# Nanobody mutations against 8-oxo-dGTP diphosphatase

The target is 8-oxo-dGTP diphosphatase from Planctomycetota.

Target sequence: MKPYGLGVKAIINDSHGQILLLRRSAQSKRFAGTWEFPGGKVDAGEAFDAALLREVAEETGLTIALDKVAGATHYEMPEIRLAVLFIEARLEAGEVRLSDEHDDYCWVPPGELAHLDMSEQLHEFIVDYLQRGGRQGV

Starting nanobody, numbered sequentially along the chain: QVQLQESGGGLVQAGGSLRLSCAVSGIIFSRRLLYWYRQAPGKQRELVAIINRDGRTVYADSAKGRFTISRDNTKNTVYLQMDNLKPEDTAVYYCNARGDGKGYWGQGTQVTVSS

All structures and binding outcomes here are computational predictions, and none comes from an assay.

## Y35N

Bearing Y35N, the binder is predicted to bind much less strongly than the starting design, our first reference. Y35, in CDR1, hydrogen-bonds to target H123 and rests against it. With asparagine, the binder has no reliable modelled position. Asparagine can form hydrogen bonds, but probably lacks the reach and broad surface of tyrosine.

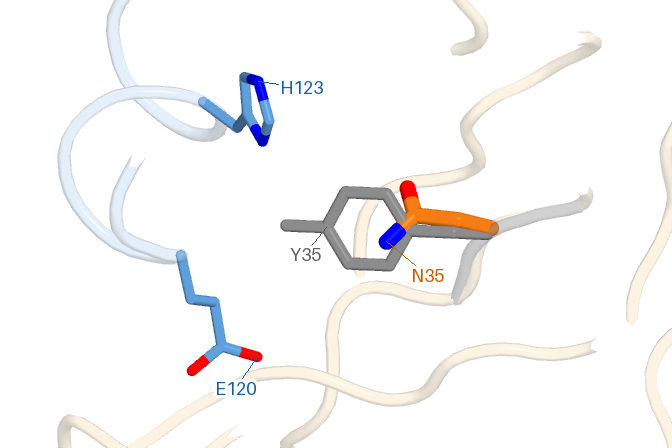
Y35N overlaid on the reference pose near target E120 and H123, with the old side chain gray, the new one orange and target residues blue. Dashes in these pictures mark polar contacts in a single prediction; the text goes by what most predictions agree on, which may be fewer bonds.

## R56P

Predicted binding after R56P is far worse than that of the reference. R56, in CDR2, forms a salt bridge with target D128 and lies against Q131. The proline design cannot be placed with confidence. Proline removes the charge and constrains the backbone, and either change could be responsible.

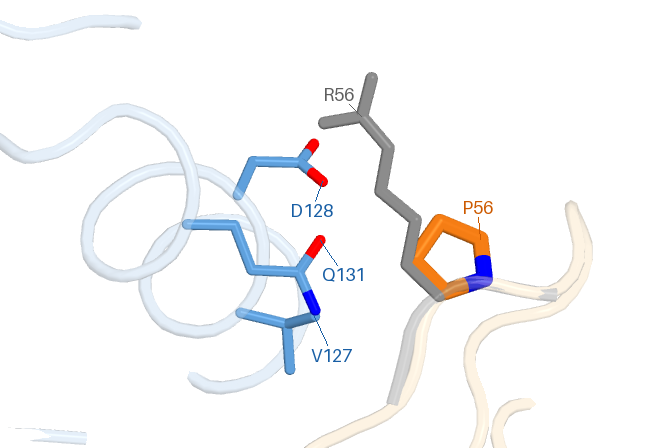
R56P overlaid on the reference pose, with target V127, D128 and Q131.

## G101D

Applied to this binder, G101D is predicted to be highly beneficial. G101, in CDR3, only grazes target F31, and the aspartate makes no consistent contact in this model, so the contacts do not explain the gain. Replacing a flexible glycine might steady the loop, but that is conjecture. This design becomes the reference.

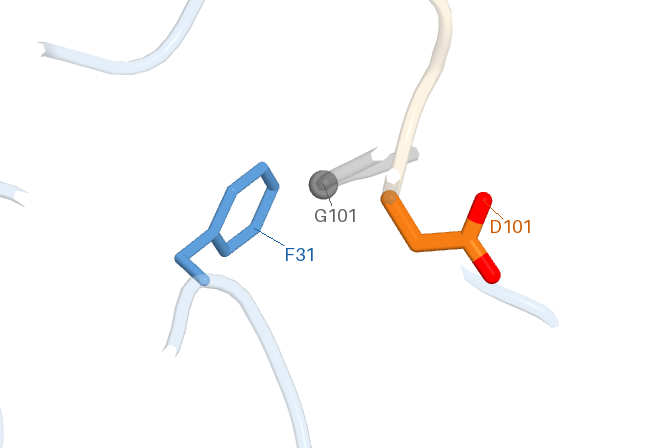
G101D beside target F31.

## L33V

The sequence containing L33V is expected to bind far more loosely than the reference. L33, in CDR1, nestles against target E120, H123 and E124, and makes a backbone hydrogen bond to E120. With valine, the binding arrangement becomes uncertain. Valine is also hydrophobic, but it is shorter and branches nearer the backbone, so it may fill this space poorly.

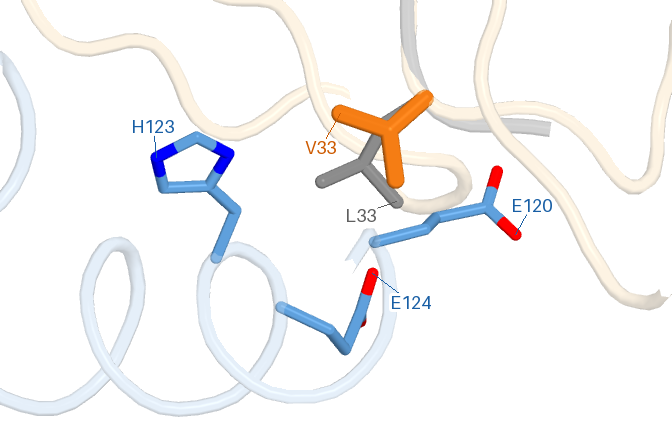
L33V overlaid on the reference pose, with target E120, H123 and E124.

## L33Q

With L33Q, the binder is predicted to bind much less strongly. Glutamine gives no dependable model of the complex. It has the length that valine lacks, but puts a polar amide where leucine offers a branched hydrocarbon to target E120, H123 and E124. Even beside charged residues, a nonpolar side chain can be useful, since glutamates have carbon stems to lean on.

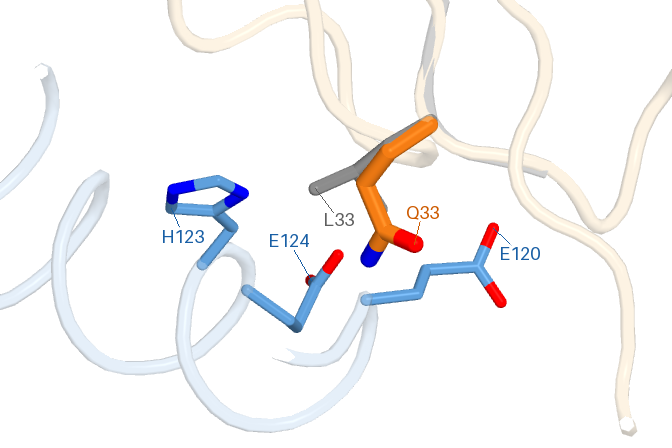
L33Q overlaid on the reference pose, with target E120, H123 and E124.

## R53G

Computed binding after R53G falls far below that of the reference. R53, in CDR2, forms a salt bridge with target E124, whereas glycine makes no lasting contact. Losing that charge pair is the likeliest cause, although glycine may also loosen the loop.

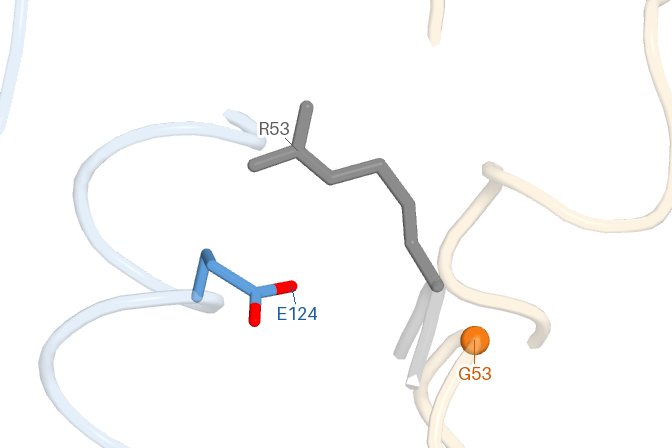
R53G beside target E124.

## V58Q

V58Q is predicted to be strongly detrimental to binding. In the reference, CDR2 residue V58 touches target A114 and V127, both nonpolar. The glutamine design has no trustworthy placement. An amide would give up hydrogen bonds with water to sit here, and these side chains offer none in return, which may explain the loss.

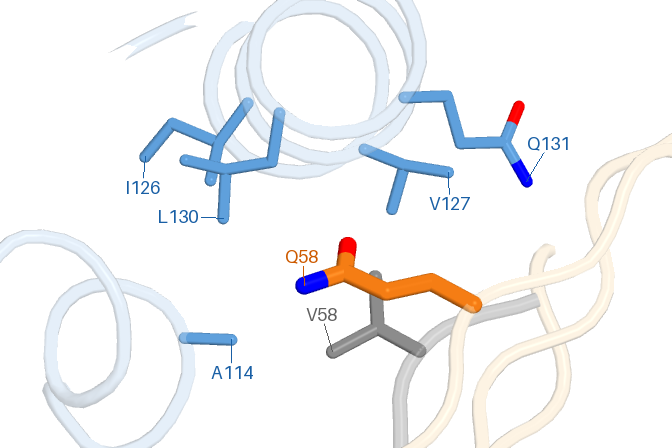
V58Q with target A114, I126, V127, L130 and Q131.

## R98M

The sequence containing R98M is expected to bind much more loosely. R98, in CDR3, makes a salt bridge with target D117 and a hydrogen bond to the backbone of M118. With methionine, the model does not settle on a clear arrangement. Methionine keeps much of the length but has neither the charge nor the hydrogen-bond donors, suggesting that the arginine tip is what matters.

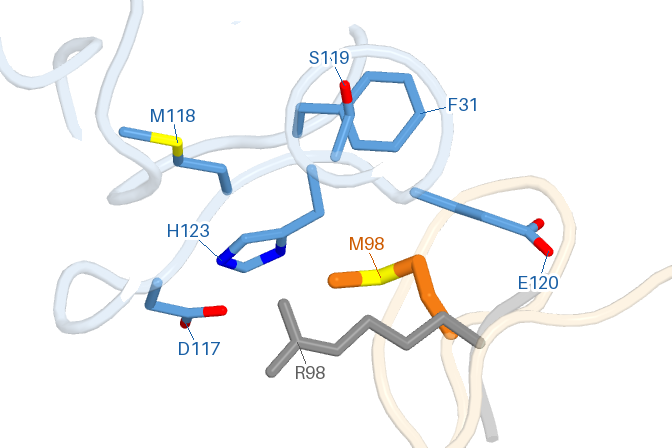
R98M with target F31, D117, M118, S119, E120 and H123.

## L33F

Bearing L33F, the binder is predicted to bind far less strongly. Leucine's fit against target E120, H123 and E124 gives way to an uncertain complex. Phenylalanine is nonpolar too, but its rigid ring may be too bulky. Together with valine, it suggests that hydrophobicity alone is not enough here.

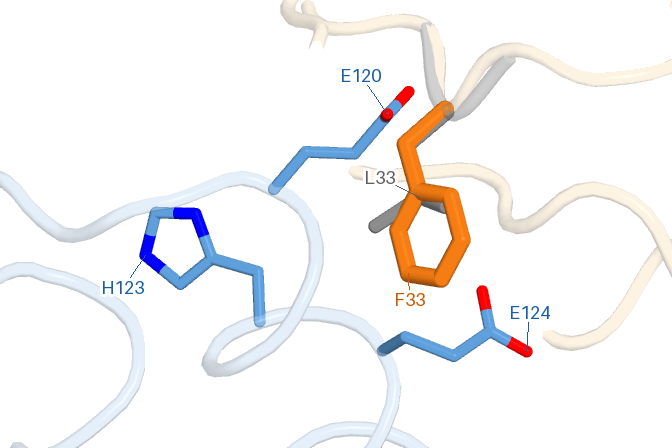
L33F overlaid on the reference pose, with target E120, H123 and E124.

## G103K

Predicted binding after G103K is better than that of the reference. G103, in CDR3, has no persistent contact with the target, while lysine reaches target D117 and forms a salt bridge. Binder R98 already pairs with that aspartate, so the lysine plausibly reinforces an existing anchor. The new reference carries G101D+G103K.

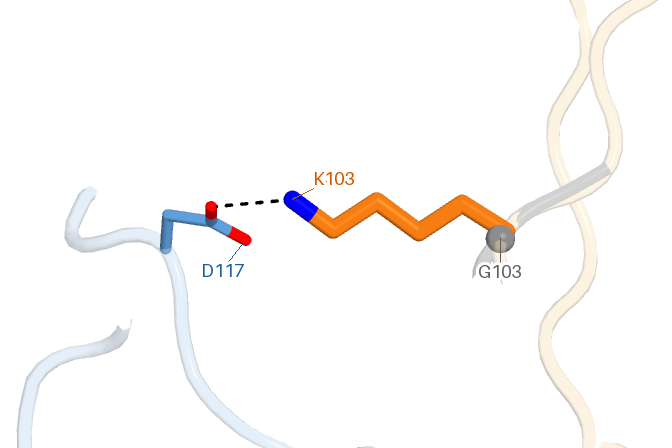
G103K beside target D117.

## L33M

Applied to the reference, L33M is predicted to harm binding greatly. Methionine keeps the backbone hydrogen bond to target E120 and still lies against E120, H123 and E124. The differences appear elsewhere: binder L47 loses target A114, binder I50 loses H123 and V127, and binder D54 comes close to the like-charged E124.

The longer, unbranched side chain seems to shift how the binder sits. A mutation can preserve its own contacts and still disturb those of other residues.

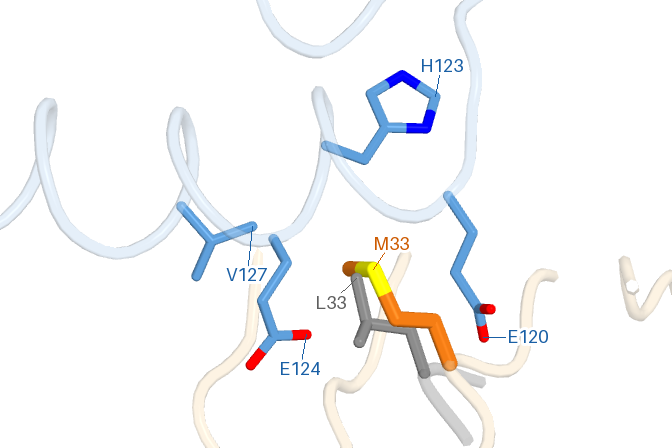
L33M with target E120, H123, E124 and V127.

## V58F

The sequence containing V58F is expected to bind more tightly. In the current reference, V58 touches target V127 and L130. Phenylalanine keeps these contacts and extends to A114 and H115. Nearby, binder N52 gains contact with target E124, including a hydrogen bond to its backbone.

Read alongside V58Q, this suggests a largely nonpolar patch with room for a bigger hydrophobic group. The reference now carries V58F+G101D+G103K.

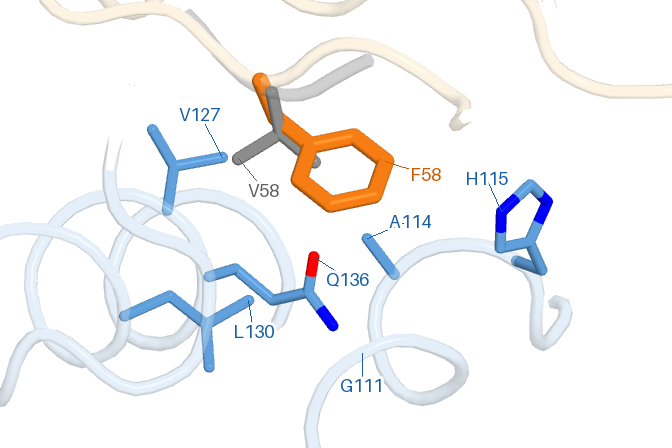
V58F with target G111, A114, H115, V127, L130 and Q136.

## Y35M

With Y35M, the binder is predicted to bind much less strongly than the reference. No reliable complex emerges. Methionine offers length and nonpolar surface, but it cannot reproduce the hydroxyl's hydrogen bond to target H123 or the flat ring that rests against it. Either loss could matter.

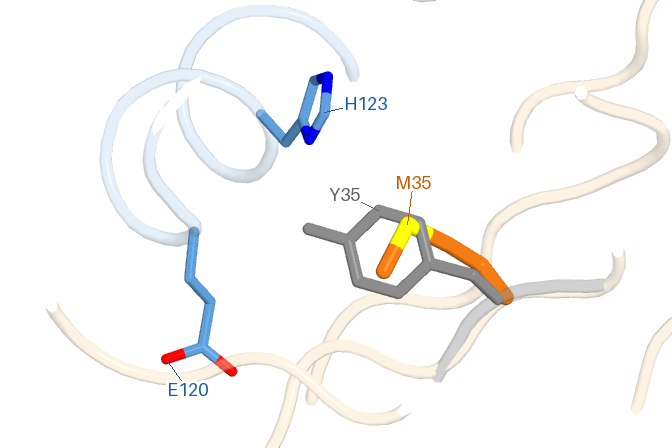
Y35M overlaid on the reference pose, with target E120 and H123.

## I50V

Computed binding after I50V is far worse than that of the reference. I50, in CDR2, sits against target H123 and V127, and with valine the binder's placement becomes doubtful. The mutation removes only a methyl group's worth of side chain, so the size of the loss suggests a close fit in which even a small gap is costly.

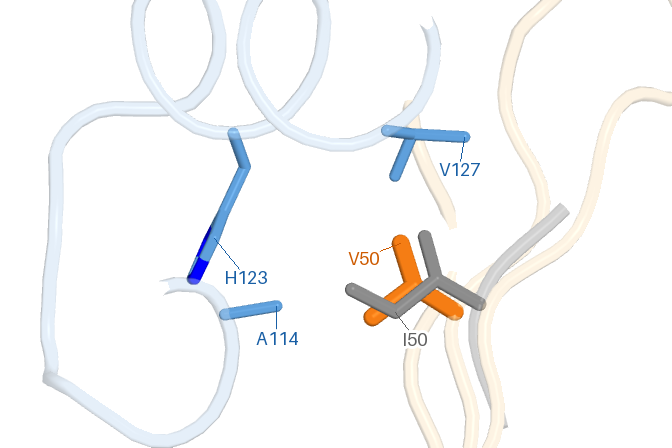
I50V with target A114, H123 and V127.

## Y35T

Y35T is predicted to be highly detrimental to binding, and it leaves the modelled arrangement unresolved. Threonine retains a hydroxyl, but holds it close to the backbone, probably too far from target H123 to replace tyrosine's hydrogen bond. It also lacks the ring that contacts that histidine.

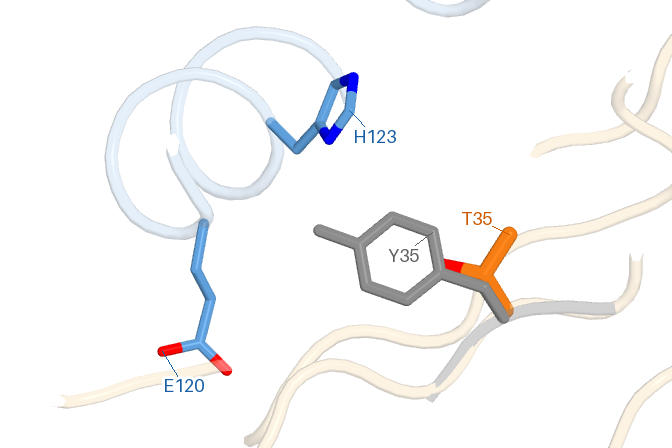
Y35T overlaid on the reference pose, with target E120 and H123.

## N52R

The sequence containing N52R is expected to bind far more loosely. N52, in CDR2, hydrogen-bonds to the backbone of target E124 and tucks against E124 and V127. The arginine design has no convincing placement. A positive charge might seem attractive near target E124 and D128, but arginine is probably too long for a spot where a compact amide meets the backbone.

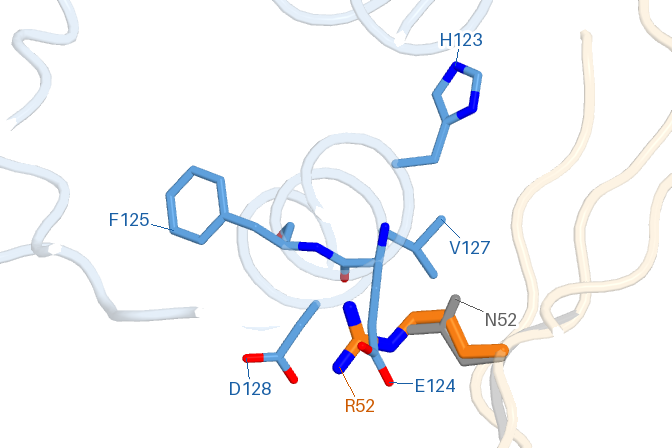
N52R with target H123, E124, F125, V127 and D128.

## Y35L

Bearing Y35L, the binder is predicted to bind much less strongly. Again the complex cannot be modelled with confidence. Leucine supplies hydrophobic bulk, but no ring or hydrogen bond for target H123. Asparagine, methionine, threonine and leucine all lose heavily, which suggests that tyrosine's combination of shape and polar tip matters. None of them separates the ring's contribution from the hydroxyl's.

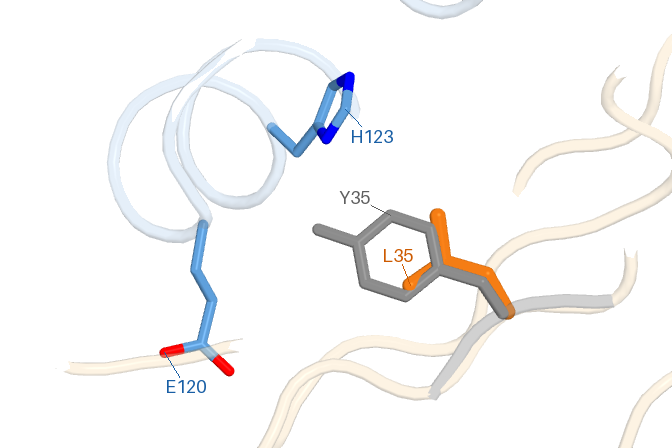
Y35L overlaid on the reference pose, with target E120 and H123.

## The final design and what the target favors

The best design carries V58F+G101D+G103K. It is predicted to bind far better than the starting nanobody, and its interface is modelled with confidence.

Final sequence: QVQLQESGGGLVQAGGSLRLSCAVSGIIFSRRLLYWYRQAPGKQRELVAIINRDGRTFYADSAKGRFTISRDNTKNTVYLQMDNLKPEDTAVYYCNARGDDKKYWGQGTQVTVSS

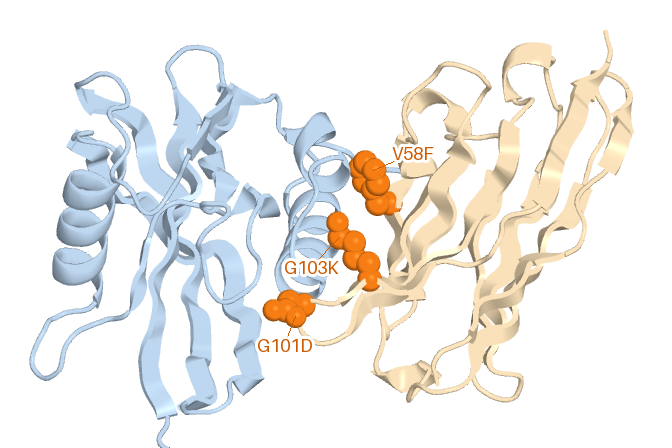
The whole final complex, with the target pale blue, the binder pale orange and the side chains that differ from the start as orange spheres.

The predictions favor a closely fitted core around target H123 and V127: binder L33 and I50 for nonpolar shape, Y35 for its ring and hydrogen bond, and compact N52 against the backbone of target E124. Binder position 58 has room for more, and phenylalanine there covers target A114, H115, V127 and L130.

Around this core, the predictions favor positive side chains facing the target's acidic residues. Binder R53 pairs with E124, R56 with D128, and R98 and K103 with D117. Aspartate is favored over glycine at binder position 101, where it touches target F31 in the final model, though the reason for its benefit remains unclear. The binder's R32 salt bridge to E120, L47 contacts with A114 and H115, and T57 backbone hydrogen bond to Q131 also appear, but no mutation tests them.

The predictions argue against removing the arginines at binder positions 53, 56 and 98, altering the shape of L33, replacing Y35 with a nonaromatic residue, shortening I50, or putting a polar amide at 58. Positive charge appears useful only where it fits, so a long arginine at 52 is also best avoided.